Designing a minibinder against 6-carboxy-5,6,7,8-tetrahydropterin synthase

The starting design is a 63-residue minibinder that lays its third strand alongside a strand of its target, bacterial 6-carboxy-5,6,7,8-tetrahydropterin synthase, and rests its helix against a neighbouring loop and helix. All structures and binding outcomes described here are computed, not measured.

Target sequence: MYLVKIRMQFAAAHRLCREDLSDEENFAIYGKCANPNGHGHNYDLEVAVEGELDPATGMVVNFYDLQRVVEEHIFNKVDHKNLNKDVDFLHGVIPTAENLARCFWEVLEPHVRPARLFSITVAEGEANVVTYFGPRNRTGVSNGE

Starting binder sequence: GYKIEEVELSIRYDKIEKEYVVFLFIVQKKGDTNNVFFVEVFVKDFDKAYKVYLELLKQLEEQ

This is the structural model for those sequences.
């Protein structure tokens, strides 16, 4: 088993809010991140995929193919965009780092085969870092959603 | 396109874990944007480590 990782930085604007709440209620929950005018961040994105070595050939995931997949499906759709308004796969999603990581996973997962998506990490600055390892399966694995 | 700023492709032996490590590290730059690739493959058999090294080298050449 091995991991291939790519790290990219993108810039985007967002607002953390629930549309069913008043501005006052949103400020109580989200603080300054609920500013109605939104605000911008630099985000660090890390995508990790795992694979098994082909025992006959020693083949590994093509890292330039991984770059193209992440650029096409994530980077080009979010960079210099408003995450609340301009990104179709985020429609109806509060753009927290946790929700971004989950949504990026869902978008990327079908495109990384034959490798398996291992983790998505989204960082807003240095202090707010979230790593998502995918949905829990229904089997005996104890990690929950 | 991206410009490659740094590339390292190597095989080393980890005497503590008694295995070979094939390591790839790439930094790319496009304007103000940096992408970093990191690959680390652990194998106990040198012939397999060498095959992995050659595959990664082939990928570098295919860009």
């Amino acid at each position: 088993m091995y991991l291939v990782k790519i790290r990219m930085q993108f810039a985007a604007a967002h607002r953390l809010c629930r549309e069913d709440l008043s501005d006052e209620e949103n400020f109580a929950i989200y603080g300054k991140c609920a500013n109605p005018n939104g605000h911008g961040h630099n985000y660090d994105l890390e995508v990790a995929v795992e694979g098994e070595l082909d025992p006959a050939t020693g083949m590994v995931v093509n890292f330039y193919d991984l770059q193209r997949v992440v650029e096409e499906h994530i980077f080009n759709k979010v960079d210099h965009k408003n995450l609340n308004k301009d990104v179709d796969f985020l429609h109806g999603v509060i753009p927290t780092a946790e929700n971004l990581a989950r949504c990026f996973w869902e978008v990327l997962e079908p495109h990384v085969r034959p490798a398996r998506l291992f983790s998505i990490t989204v960082a807003e600055g240095e202090a707010n870092v979230v790593t998502y390892f995918g949905p829990r399966n229904r089997t005996g694995v104890s990690n929950g959603e | 396109g991206y410009k490659i700023e740094e590339v390292e492709l190597s095989i080393r032996y980890d005497k503590i874990e008694k295995e070979y490590v094939v390591f790839l590290f790439i930094v790319q730059k496009k304007g103000d944007t940096n992408n970093v690739f990191f690959v680390e493959v652990f194998v106990k058999d040198f012939d397999k480590a060498y095959k992995v090294y050659l595959e990664l080298l082939k990928q570098l050449e295919e860009q």

Binder V36 and F38 form backbone hydrogen bonds with target R7 and K5, respectively. Binder L24, I26, F37, L56, Q59 and L60 gather around target F63, while binder Y2 and Q28 hydrogen bond to target E71 and Q67. Each variant is made from, and compared with, the best design so far, called the baseline.

1. V41N replaces a third-strand valine that lies against target Y2. The variant is predicted to bind worse, so valine stays. No reliable bound model emerges, but a polar amide probably suits this aromatic neighbour less well than a nonpolar side chain.

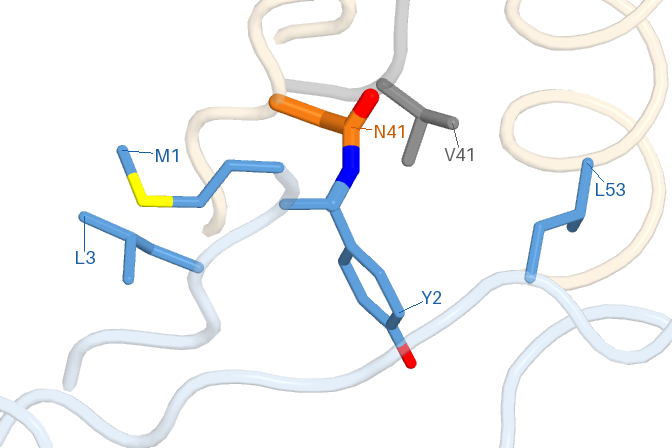
V41N is shown with the old side chain in gray, the new one in orange, and target M1, Y2, L3 and L53 in blue. Throughout, dashed lines are the polar contacts of just the one model drawn; only those that persist from model to model count as bonds in the text.

2. E55Q removes the charge from a helix residue that contacts target M59. Predicted binding is improved, and this becomes the baseline. Q55 touches both G58 and M59 of the target, and new hydrogen bonds join binder K51 to the target A56 backbone and binder E62 to target N62. A neutral amide, able to donate as well as accept hydrogen bonds, may sit more comfortably against this loop.

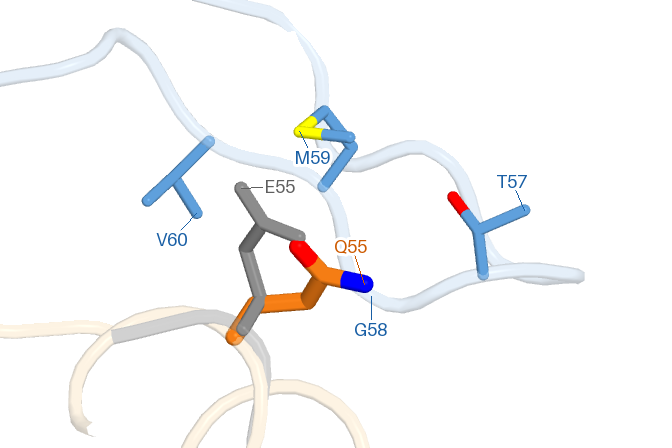
E55Q is shown beside target T57, G58, M59 and V60.

3. Q28E and Q59E turn two amides into acids. Binder Q28 hydrogen bonds to target Q67, while binder Q59 bonds to the target backbone at V60, V61 and F63 and leans on N62 and F63. Predicted binding is greatly reduced, and both mutations are dropped. The binder cannot be placed with confidence. Glutamate's inability to donate hydrogen bonds may be responsible, though neither mutation can be blamed individually.

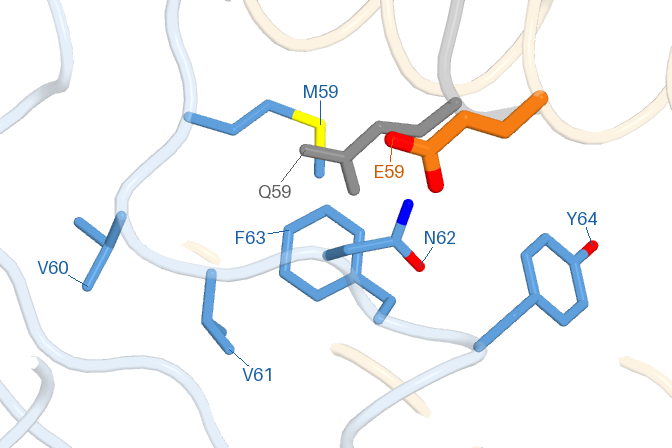
Q59E is shown with target residues M59 through Y64.

4. V39M and V43I enlarge two third-strand valines, the first resting on target V4 and the second grazing target L53. The pair is predicted to be very damaging and is discarded. There is no dependable model of the complex. Extra bulk might crowd the paired strands, but the two effects cannot be separated.

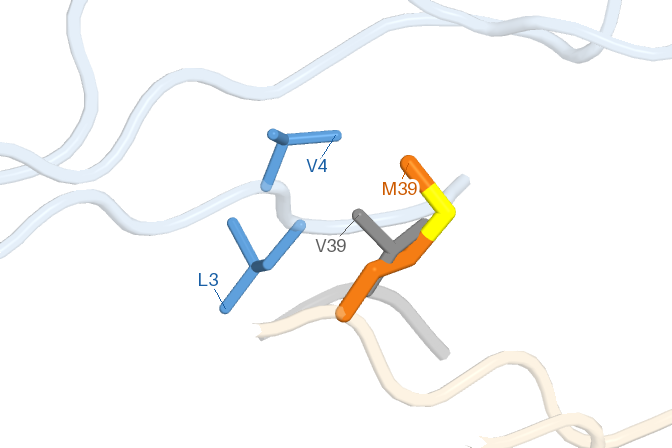
V39M is shown next to target L3 and V4.

5. F37E puts an acid in place of a third-strand ring nestled among target I6, F63, Y64 and Q67. This variant is predicted to bind far worse and is set aside. Its placement is uncertain, plausibly because burying a charge in this largely nonpolar site is costly.

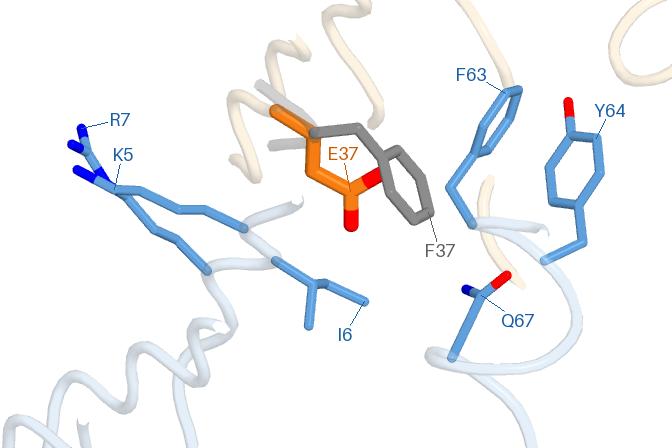
F37E is laid onto the earlier design's pose, near target I6, F63, Y64 and Q67.

6. E62R reverses the charge of a helix residue that hydrogen bonds to target N62. Predicted binding is reduced, so the baseline stands. The arginine finds no lasting partner. The lost bond, the added positive charge, or both may account for the decline.

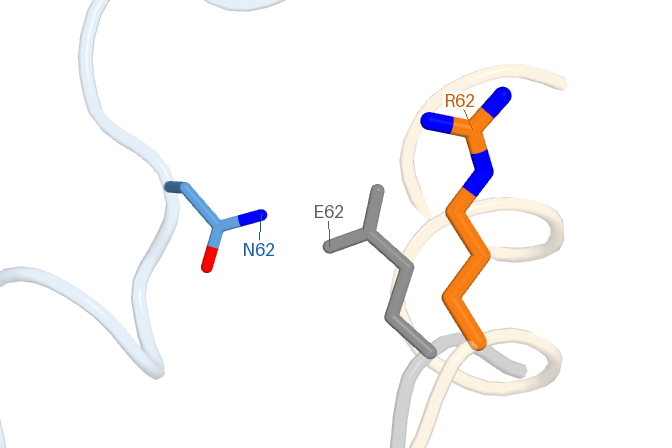
E62R is shown with target N62.

7. V36E alters a third-strand residue whose backbone pairs with target R7. The variant is predicted to bind far better and becomes the baseline. E36 keeps the backbone bond and adds a salt bridge to that arginine, the likely source of the gain. Further along, binder V41 meets target V60, and binder F42 gains packing and a backbone bond with target M1, although some contacts with target A56 and G58 disappear.

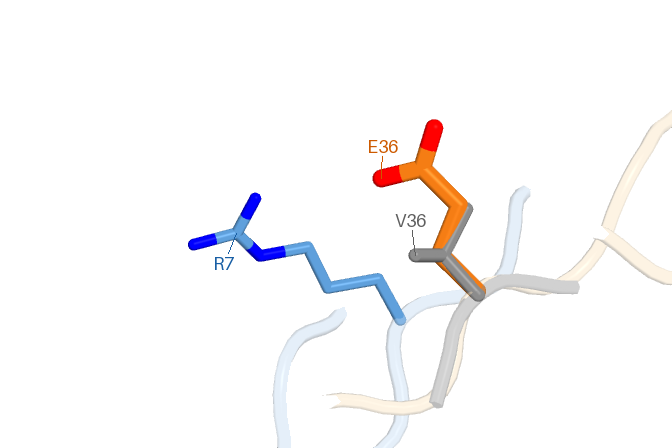
V36E is shown with target R7.

8. L60F enlarges a helix residue that sits against target F63. The mutation is predicted to be damaging, and leucine stays. The ring only brushes target F63 and Y64. Binder V52 gains contact with target G58, but binder V41 and F42 lose their packing against target V60 and M1, suggesting a shift in how the binder sits.

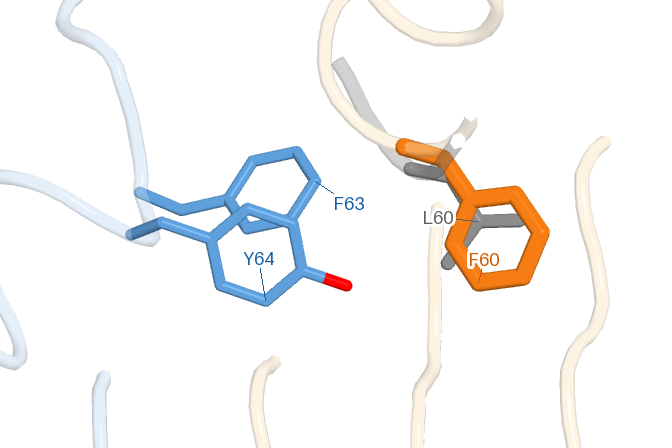
L60F is shown beside target F63 and Y64.

9. F42D replaces the residue that lies against target M1 and pairs with its backbone. Predicted binding is sharply reduced, so phenylalanine is retained. The aspartate keeps neither interaction. Despite a few new contacts elsewhere, binder F37 and V41 also lose touch with target Y64 and V60. The ring probably helps fasten this end of the strand.

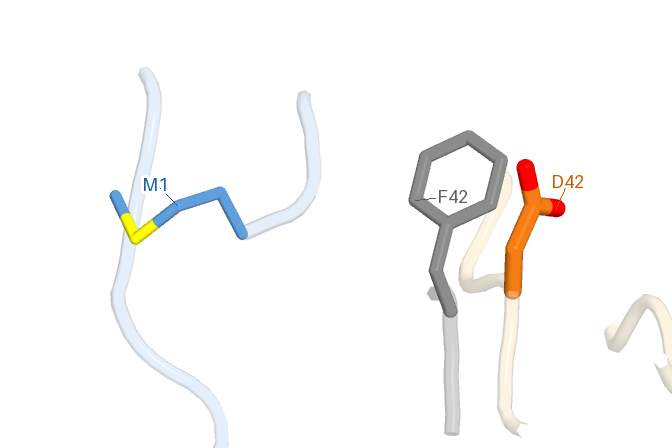
F42D is shown with target M1.

10. F37I puts a smaller, branched side chain where the ring contacts target I6, F63, Y64 and Q67. It is predicted to be advantageous and is carried forward. Isoleucine keeps all those partners except Q67. Binder V39 now reaches target F63, and the backbone of binder L60 hydrogen bonds to target Y64. A compact nonpolar residue may let the surrounding surfaces settle closer.

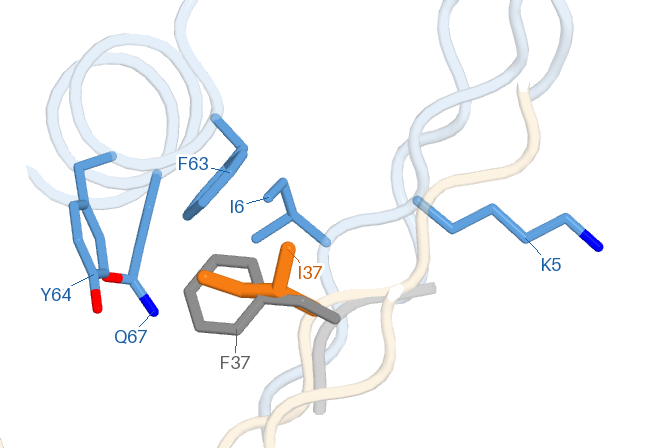
F37I is shown among target K5, I6, F63, Y64 and Q67.

11. E36A and I37M change the residue salt-bridged to target R7 and its neighbour, which touches target I6, F63 and Y64. The variant is predicted to bind worse and is not kept. Alanine retains only the backbone bond, whereas methionine keeps isoleucine's partners and adds target Q67. The missing salt bridge is a plausible cause, but methionine may also contribute.

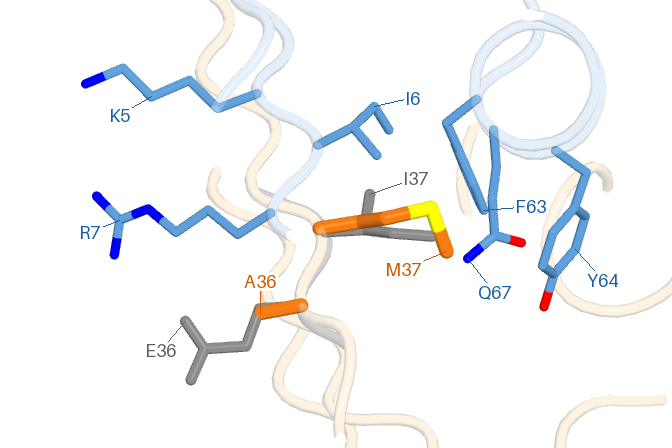
E36A and I37M are shown with target I6, R7, F63, Y64 and Q67.

12. K30R swaps one basic residue for another on the second strand, against target F75. Predicted binding is essentially unchanged, and the baseline keeps lysine. Arginine makes the same contact, so either long side chain seems to serve.

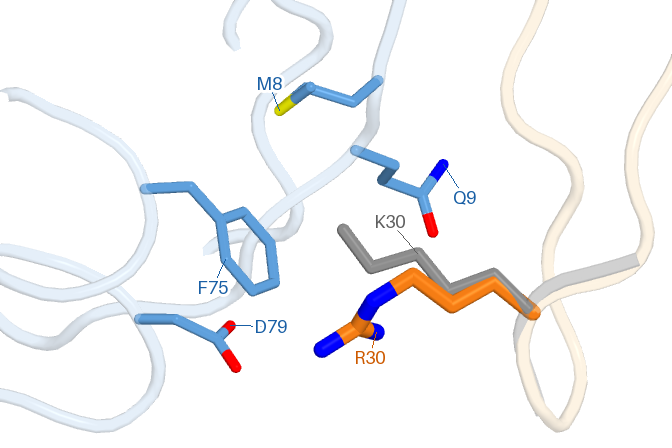
K30R is shown near target M8, Q9, F75 and D79.

13. F38E and E62D come together. Binder F38 lies along target K5 and pairs with its backbone, while binder E62 hydrogen bonds to target N62. Predicted binding is improved, and both mutations enter the baseline. E38 preserves the contacts with target K5 and forms another salt bridge to target R7. D62 has no stable partner, and binder I37 now reaches target Q67. The salt bridge is an appealing explanation, though no variant isolates it.

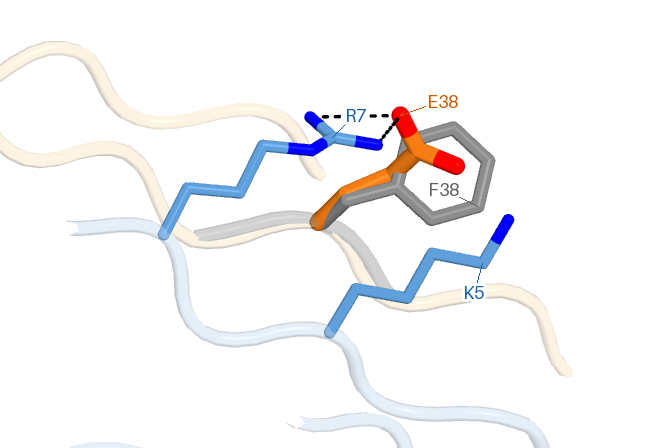
F38E is shown with target K5 and R7.

14. I4L changes a first-strand residue that skims target Y64, and Q59S shortens a helix residue that bonds to the backbone of target V60 and F63 and rests on N62 and F63. The pair is predicted to be tolerated, without a clear gain, and is not adopted. L4 still skims its neighbour, while S59 keeps only the packing against target F63. Binder Y2 gains packing with target E71, and binder Q55 and L56 lose contacts with the target loop. These contacts do not explain why the losses cost so little.

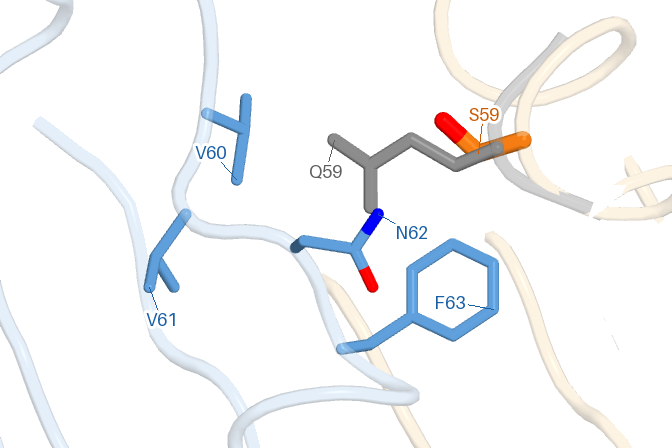
Q59S is shown beside target V60, V61, N62 and F63.

15. I37E introduces a charge where isoleucine meets target I6, F63, Y64 and Q67. It is predicted to be severely damaging, so isoleucine stays. As with F37E, no trustworthy bound arrangement appears, supporting the inference that this site needs a nonpolar side chain.

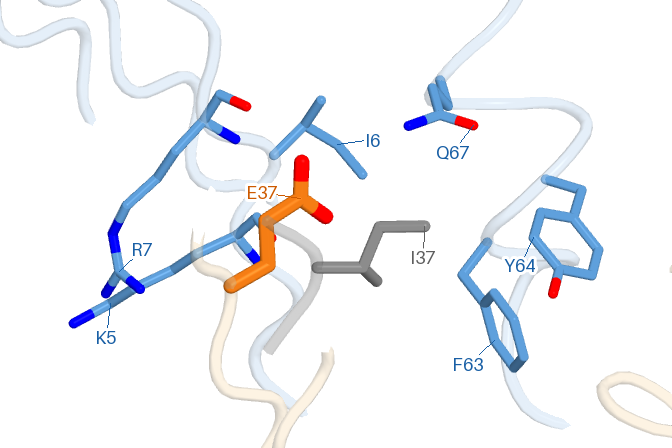
I37E is laid onto the earlier design's pose, near target I6, F63, Y64 and Q67.

16. D62H replaces a helix residue that has no persistent contact with the target. Predicted binding is about the same, and aspartate remains. Histidine merely grazes target Y64, probably too lightly to matter.

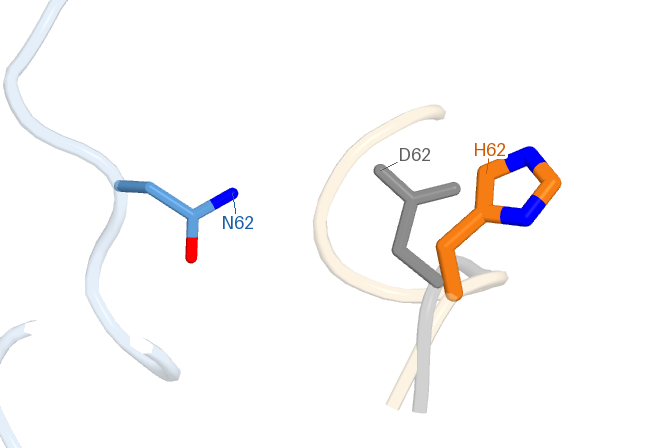
D62H is shown with target N62.

17. L60F is made again, now in a baseline whose leucine only lightly touches target F63 and Y64. This time it is predicted to be tolerated, leaving the baseline as it is. The ring makes similarly faint contacts. Extra bulk helps in neither background, and its cost appears to depend on the rest of the design.

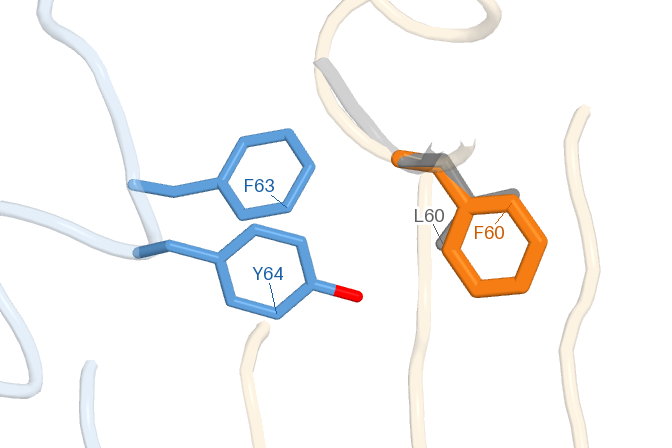
L60F is shown near target F63 and Y64.

The best design overall is variant 13, which carries V36E, F37I, F38E, E55Q and E62D. It is predicted to bind far better than the starting design, and its interface is modelled with confidence.

Final binder sequence: GYKIEEVELSIRYDKIEKEYVVFLFIVQKKGDTNNEIEVEVFVKDFDKAYKVYLQLLKQLEDQ

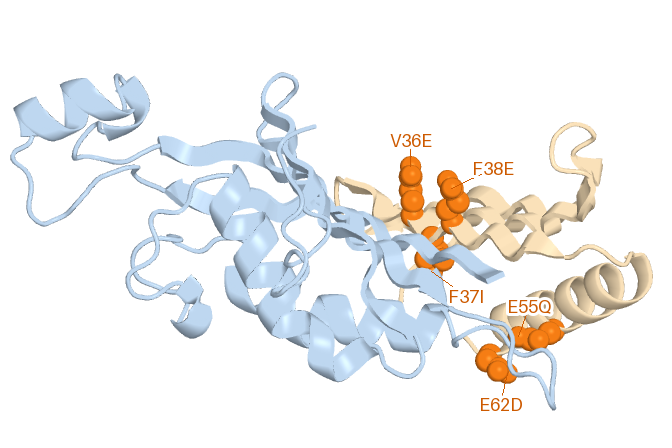
The final complex is shown with the target in pale blue, the binder in pale orange, and side chains that differ from the start as orange spheres.

For this target, the predictions favor a binder strand whose residues 36, 38, 40 and 42 pair with the backbone of target R7, K5, L3 and M1. On one face of that strand, they favor acids within reach of target R7, clearly at binder position 36 and probably at 38, and phenylalanine at 42 against target M1. On the other face, they favor nonpolar residues: isoleucine at binder position 37, with valines retained at 39 and 41.

Beside the strand, the favored design surrounds target F63 with nonpolar binder residues L24, I26 and L56. Its neutral glutamines at 55 and 59 bond to the target backbone, and another at 28 bonds to target Q67, although serine at 59 is tolerated alongside I4L. The predictions argue against acids at binder positions 37 and 42 or at 28 and 59 together, asparagine at 41, arginine at 62, and enlarging 39 and 43 together. They offer no reward for a ring at 60.